# Mutations in a minibinder against a putative pre-16S rRNA nuclease

The target is a bacterial protein annotated as a putative pre-16S rRNA nuclease, possibly one domain of it. The site combines an exposed strand and its flanking loops with a neighbouring helical surface.

Target sequence: MIVLALDPGSRRVGVALSDPGGSFAFPQPPIEVTAGDGHLAAIARLVAERQVERIVVGLPIGLDGREGPAAKSARRFAAAVERATGRPVELFDERFTTTQAHREMIAAGRKRKHRRGAVDSAAAALLLESWLAARQEPHP

Starting binder, 84 residues: RRRRRRRRRRRRRMLALLRNLRESFDRYADAVPEPGDFDYAALLFFRRQARRIARLTGSPYVKRLAAALEREIDRLMAIAEAAQ

The two are predicted to dock like this:
């Protein structure tokens, strides 16, 4: 199952794809946000070209479970993507990603200034990796 | 015989994963105009994935290819660090 993760920002959308077996997340070049929804068309083209079956969008909820403006924006973005692609879009709560790898990536990003969207796609890849792990994690 | 078929299937899967990682890395690198502009966090992510494939594979060939990719990423990380 090929899964696409999207991490929307004001200027760029971070992009990551899974392998067909759903084991690995791979960052992709980010998609530029445009006033005329050109980024939604670009996402739809990517979905068709890469045969994406499911889309994941990060849901930035505060630790107390309250939704702020960022969470509401993510929900609007997810709805727009679902309309543009015809694929199911899942909002994934980013609070529950706790792996050492995520902490290291966050720390590394804090040491560097924001750059030409590369950080956005690393964030999308972390999101996708967390989503894949949550689907395969056994109960305890 | 079943064991040989399973080994061949696993090697093909691991090689395909490494090829996917290489393709993703090449696309990312092509989108960055200067080596000093690489994001260190993204390079760490790619290197971690290469190391993961190398750990999971039983194929010396796939391990060598993963190691080659890791060395390339390490070189770019050094350039990105020096540019900061």
């Amino acid at each position: 199952m090929i899964v696409l993760a999207l991490d929307p920002g004001s200027r760029r959308v971070g992009v990551a794809l899974s392998d067909p077996g759903g084991s690995f997340a791979f960052p992709q070049p980010p998609i530029e946000v445009t006033a005329g929804d050109g980024h939604l068309a670009a996402i739809a083209r990517l979905v068709a070209e890469r045969q994406v079956e499911r889309i994941v969008v990060g849901l930035p909820i505060g630790l107390d479970g309250r939704e702020g403006p960022a969470a509401k924006s993510a929900r609007r973005f997810a709805a727009a993507v679902e309309r543009a692609t015809g694929r199911p879009v899942e909002l994934f709560d980013e609070r529950f990603t706790t792996t050492q790898a995520h902490r290291e990536m966050i720390a590394a990003g804090r040491k560097r200034k924001h750059r030409r969207g590369a950080v956005d796609s690393a964030a999308a890849a972390l999101l996708l990796e967390s989503w894949l792990a949550a689907r395969q994690e056994p109960h305890p | 015989r079943r064991r040989r078929r399973r080994r061949r299937r696993r090697r093909r899967r691991m090689l395909a994963l490494l090829r996917n990682l290489r393709e993703s890395f090449d696309r990312y690198a092509d989108a960055v105009p200067e080596p000093g502009d690489f994001d260190y966090a993204a390079l760490l992510f790619f290197r971690r994935q290469a190391r993961r494939i190398a750990r999971l594979t039983g194929s010396p060939y796939v391990k060598r290819l993963a190691a080659a990719l890791e060395r390339e990423i390490d070189r770019l990380m050094a350039i990105a660090e020096a540019a900061q």

All structures and effects on binding are model predictions, untested by experiment. Each step mutates the parent, the best binder so far.

## Step 1

Y40H, A41T and F45P alter binder residues that respectively contact target Arg112, graze Met105 and Gly109, and cover a hydrophobic patch around Pro27 and Leu126. The variant comes out behind in the prediction, with no reliable pose. Proline at 45 may disturb the second helix and uncover the patch.

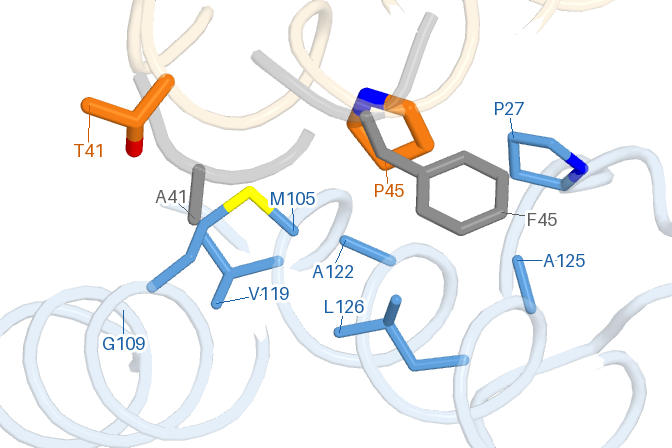
F45P and A41T near target Pro27, Met105 and Leu126, with old side chains gray, new ones orange and target residues blue. Only one of the repeated predictions is pictured each time, with dashes for its possible hydrogen bonds; the description keeps to bonds found in a majority of the models.

## Step 2

S24F, P33A and Y40D replace a serine that touches target Phe26 and hydrogen-bonds to Gln28, a proline without steady contacts, and the tyrosine against Arg112. The prediction puts this variant far behind. Its placement is uncertain; phenylalanine cannot make the serine's hydrogen bond and may crowd the strand.

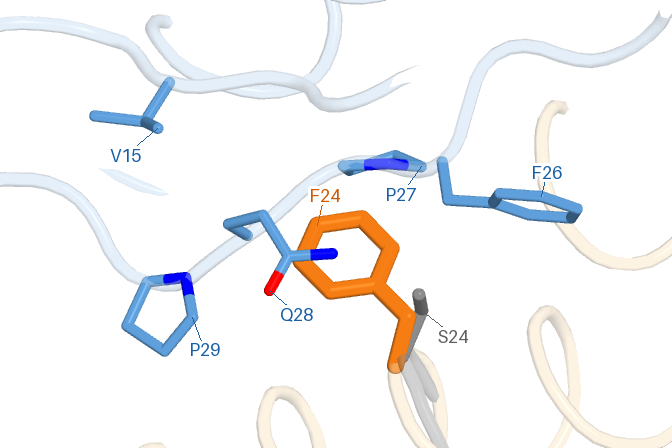
S24F, overlaid on the parent's pose, beside target Phe26 and Gln28.

## Step 3

Binder Asn20 and Ser24 contact target Phe26, Asp39 touches Ala118 and Val119, and Arg48 pairs with Glu129. With N20I, S24A, D39E and R48K, the design comes out far behind, lacking a dependable pose. Both charges are preserved, so altered reach or the missing serine hydroxyl may matter.

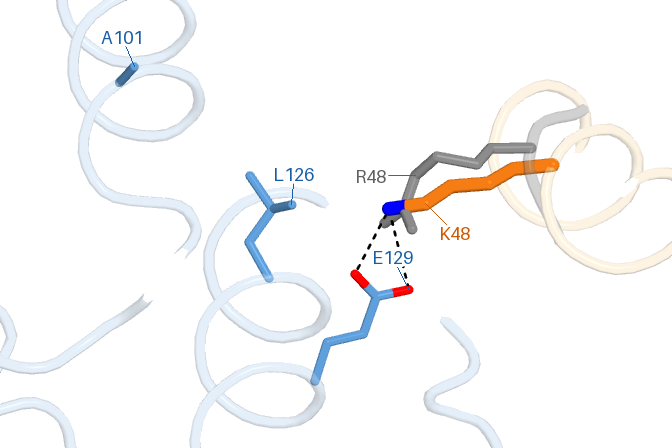
R48K near target Leu126 and Glu129.

## Step 4

D37V, A41P and R52K affect a salt bridge to target Arg115, a glancing contact with Met105, and an arginine that meets Phe24 and the Ser23 backbone. The result falls behind in the prediction and cannot be placed confidently. Losing the aspartate's charge or the arginine's guanidinium group could contribute.

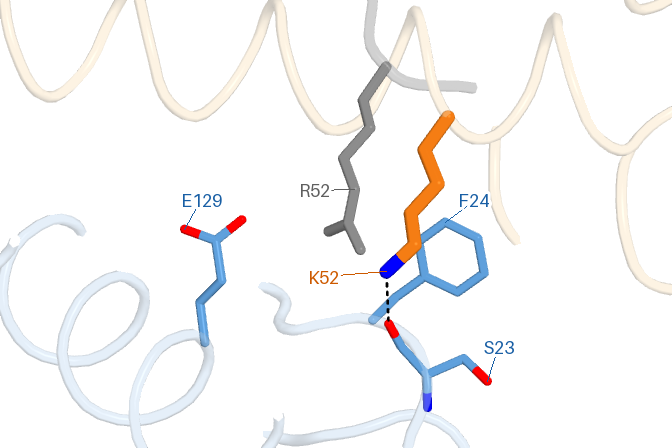
R52K beside target Ser23, Phe24 and Glu129.

## Step 5

L44R changes a leucine that brushes target Met105 and Ala108, while R52V replaces the arginine on Phe24. The pair comes out far behind, with no trustworthy pose. Valine has no side-chain donor for the target's Ser23 backbone and is less suited to a helix, either of which may hurt.

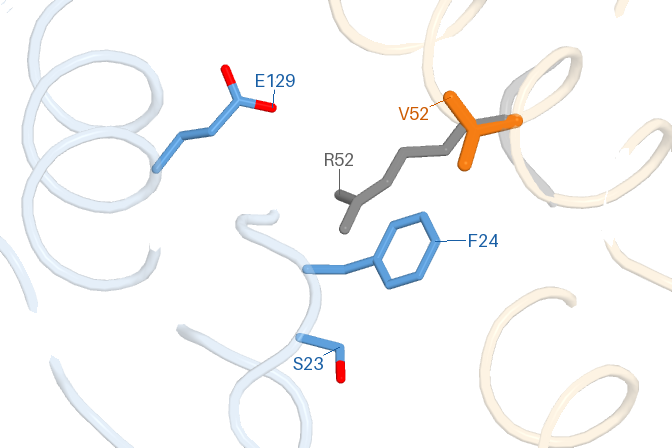
R52V, overlaid on the parent's pose, near target Ser23 and Phe24.

## Step 6

R52G and I53M alter adjacent binder residues resting on target Phe24. This combination lands far behind in the prediction, its position unresolved. Glycine probably loosens the helix and leaves the ring less covered.

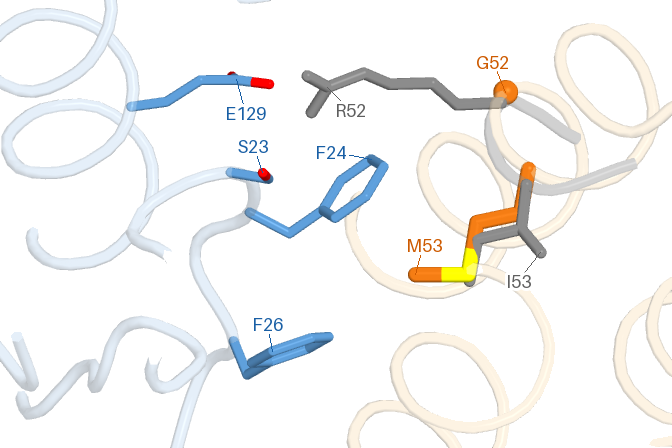
I53M and R52G around target Phe24 and Phe26.

## Step 7

N20H changes the asparagine against target Phe26, and F45I the phenylalanine spanning Ala25, Pro27, Met105, Ala125 and Leu126. The variant comes out far ahead and becomes the parent. Binder His20 adds contacts with target Asp19 and Pro20, Ile45 trades Ala25 for Ala122, and binder Ala42 now reaches Pro27. The smaller isoleucine may let the helix settle closer, although the mutations' contributions cannot be separated.

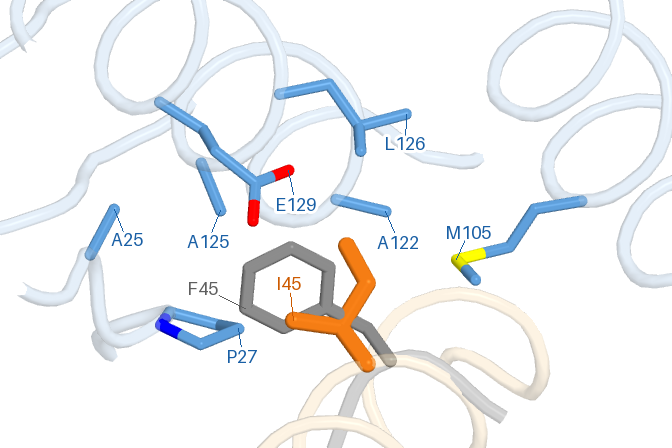
F45I among target Pro27, Met105, Ala122, Ala125 and Leu126.

## Step 8

H20F, V32I and Q49N replace that histidine, a loop valine without steady contacts, and a glutamine that touches target Phe24 and hydrogen-bonds to the Ala25 backbone. The prediction places the trio ahead, and all are carried forward. Binder Phe20 extends to target Ser18, Asn49 preserves the glutamine's contacts, and Ile32 makes no lasting contact. A larger nonpolar ring plausibly suits the surface between target Pro20 and Phe26.

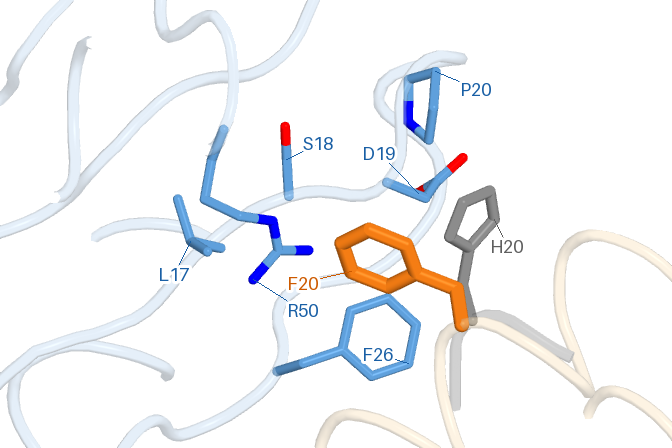
H20F beside target Ser18, Asp19, Pro20 and Phe26.

## Step 9

F38V, Y40L, A41I and L44M change binder residues that respectively make no steady contact, touch target Gly109 and Arg112, skim Ala122 and its surroundings, and rest on Met105. The variant comes out level, so the parent stays. Binder Leu40 loses the tyrosine's contacts, Ile41 packs against Ala122, and Met44 retains Met105. Gains and losses may cancel, or this edge may simply be tolerant.

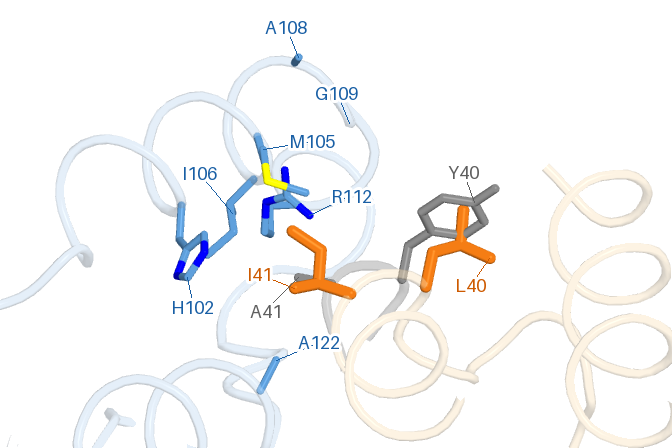
A41I and Y40L near target Gly109, Arg112 and Ala122.

## Step 10

Binder Asp39 touches target Val119 and hydrogen-bonds to the Ala122 backbone, despite nearby Asp120; Arg52 contacts Phe24 and now pairs with Glu129. D39V with R52L comes out behind in the prediction. Val39 only grazes target Ala118, while Leu52 keeps Phe24 but loses the salt bridge. The lost polar interactions apparently outweigh any relief of repulsion from Asp120.

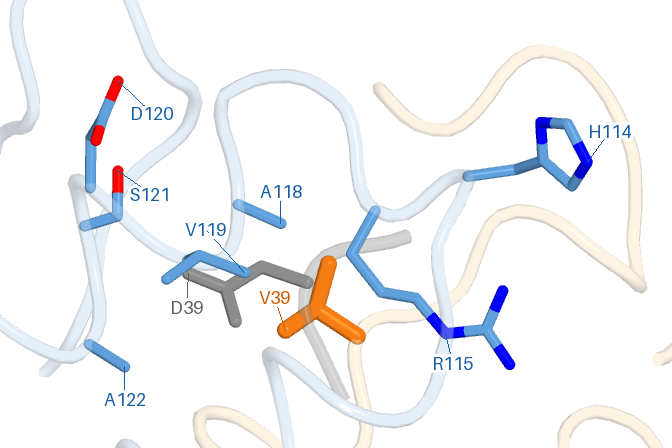
D39V near target Ala118, Val119, Asp120 and Ala122.

## Step 11

L17F, Y28F and E81R replace binder residues contacting, in turn, target Asp19, Ser23 and Phe24; Gln28; and Arg112, through a salt bridge. The design finishes far behind in the prediction. Both phenylalanines keep the same partners, but binder Arg81 faces the like charge of Arg112, and Arg52 loses its bridge to Glu129. Poorer charge pairing is a likely contributor.

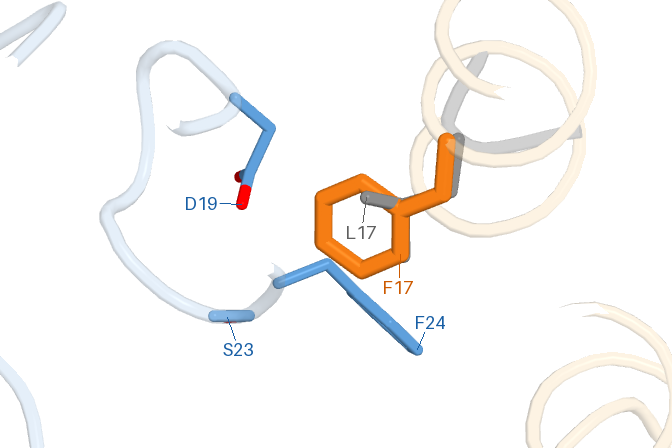
L17F beside target Asp19, Ser23 and Phe24.

## Step 12

L17I changes the same leucine, and A41P the alanine skimming target Met105, Gly109 and Ala122. The outcome is about even, leaving the parent in place. Binder Ile17 retains Asp19 and Phe24, and Pro41 meets Met105 and Ile106, although the Glu81 salt bridge disappears. Proline is probably tolerated because it sits near the start of the helix.

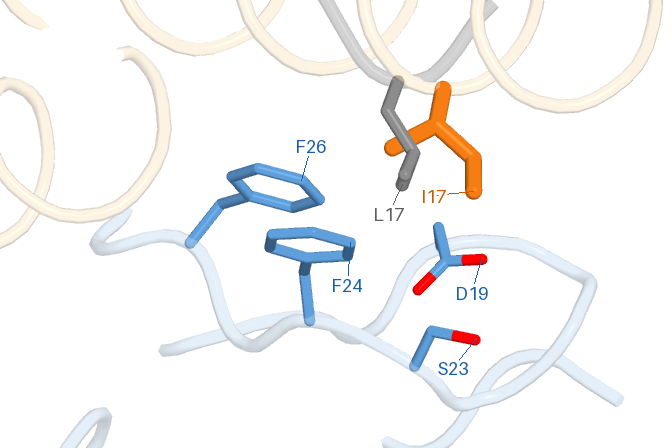
L17I near target Asp19, Phe24 and Phe26.

## Step 13

A42E, I53K and L56F alter the alanine against target Pro27 and Ala122, the isoleucine on Phe24, and a leucine at that ring's edge. Together they come out far behind, with no credible pose. Placing charges against these nonpolar surfaces is probably costly.

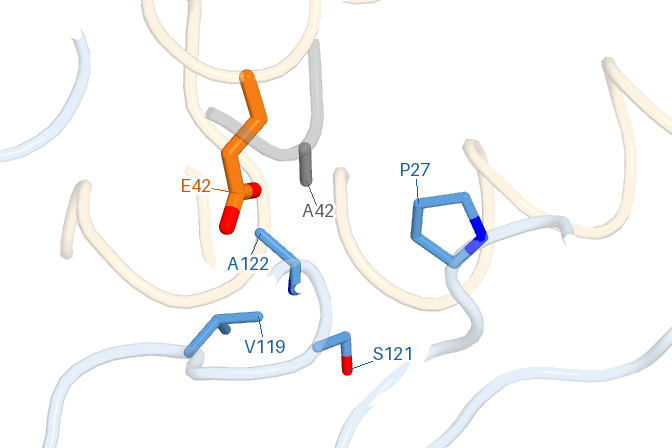
A42E, overlaid on the parent's pose, near target Pro27, Ser121 and Ala122.

## Step 14

L21G, R27L, F38R and A42T replace a leucine on target Phe26, an arginine on Pro29 near Arg50, a phenylalanine without steady contacts, and the alanine on Pro27 and Ala122. This set comes out ahead and forms the new parent.

Binder Thr42 keeps Pro27 and hydrogen-bonds to the backbone of target Ser121 and Ala122. Leu27 retains Pro29 without the like charge, and Arg38 brushes Arg115. Gly21 largely withdraws from target Phe26, which binder Leu17 and Asn49 now reach. The new hydrogen bonding and reduced repulsion may both help, though neither is isolated.

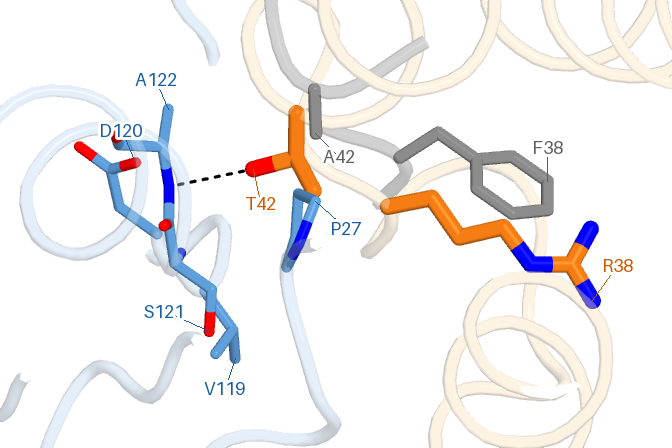
A42T and F38R with target Pro27, Asp120, Ser121 and Ala122.

## Step 15

L17T replaces the leucine on target Asp19, Phe24 and Phe26, while D74Q changes a residue with no steady contact. The prediction leaves the variant far behind and without a reliable pose. Threonine is probably too short and polar to cover the aromatic rings.

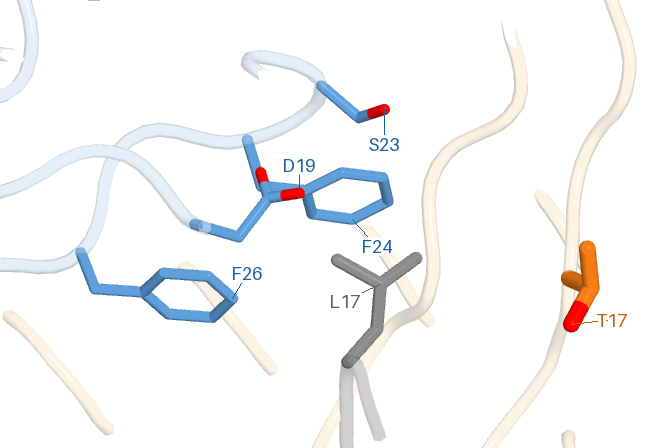
L17T, overlaid on the parent's pose, near target Phe24 and Phe26.

## Step 16

L17T now accompanies R2S and E70A, both at positions without steady target contacts. The design comes out far behind. The binder shifts: Thr17 disengages and Phe20 leaves target Ser18, Asp19 and Pro20. New contacts, including binder Asp30 with target Arg50, do not compensate. Two setbacks sharing L17T suggest that the leucine anchors the first helix.

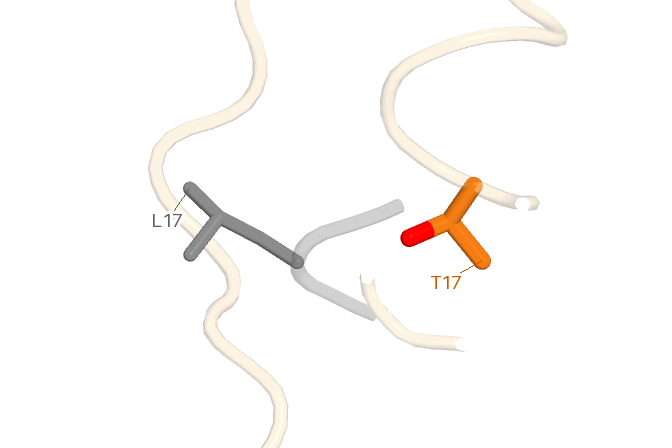
L17T, with the parent overlaid on the variant's pose and no target residue near enough to draw.

## Step 17

L17M, A31T and T42I change that leucine, an alanine on target Pro29, and the threonine bonded to the Ser121 and Ala122 backbone. In the prediction, the trio falls far behind. Binder Met17 loses target Phe26, Thr31 keeps Pro29, and Ile42 packs in place without hydrogen bonding. The missing hydroxyl and thinner aromatic coverage are plausible causes.

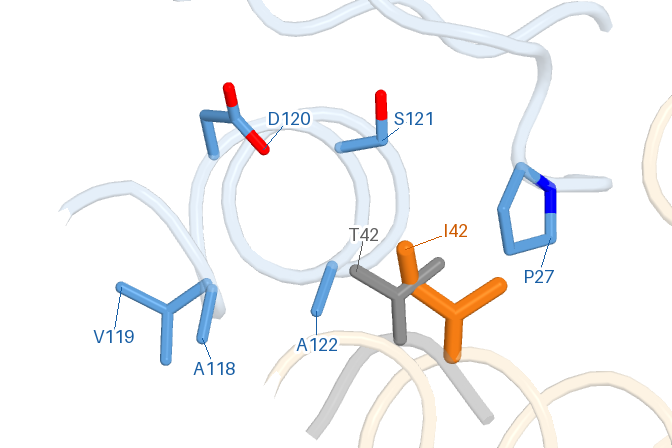
T42I among target Pro27, Ser121 and Ala122.

## What the target favors

The best design comes from step 14 and carries F45I, N20F (by way of histidine), V32I, Q49N, L21G, R27L, F38R and A42T. It comes out far ahead of the start, with a confidently predicted interface.

Final sequence: RRRRRRRRRRRRRMLALLRFGRESFDLYADAIPEPGDRDYATLLIFRRNARRIARLTGSPYVKRLAAALEREIDRLMAIAEAAQ

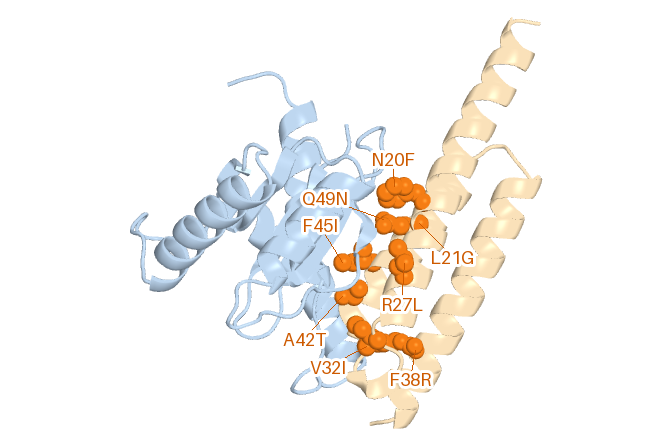
The final complex, with the target pale blue, the binder pale orange and side chains differing from the start as orange spheres.

Because mutations came in groups, individual preferences are inferred. The predictions favor nonpolar cover for the target's exposed strand and loops: binder Leu17 and Phe20 around target Phe26, Ile53 and Leu56 on Phe24, and Leu27 on Pro29. Binder Ile45 suits the patch formed by target Pro27, Ala122, Ala125 and Leu126.

Polar groups are favored where they have partners: binder Thr42 at the target's Ser121 and Ala122 backbone, Asn49 at the Ala25 backbone, Ser24 at Gln28, and Arg48 and Arg52 at Glu129. Binder positions 38, 40, 41 and 44 appear more permissive.

The predictions argue against threonine at binder position 17, charge at 42 or 53, proline at 45, replacing Arg52, and a positive residue at 81 facing target Arg112.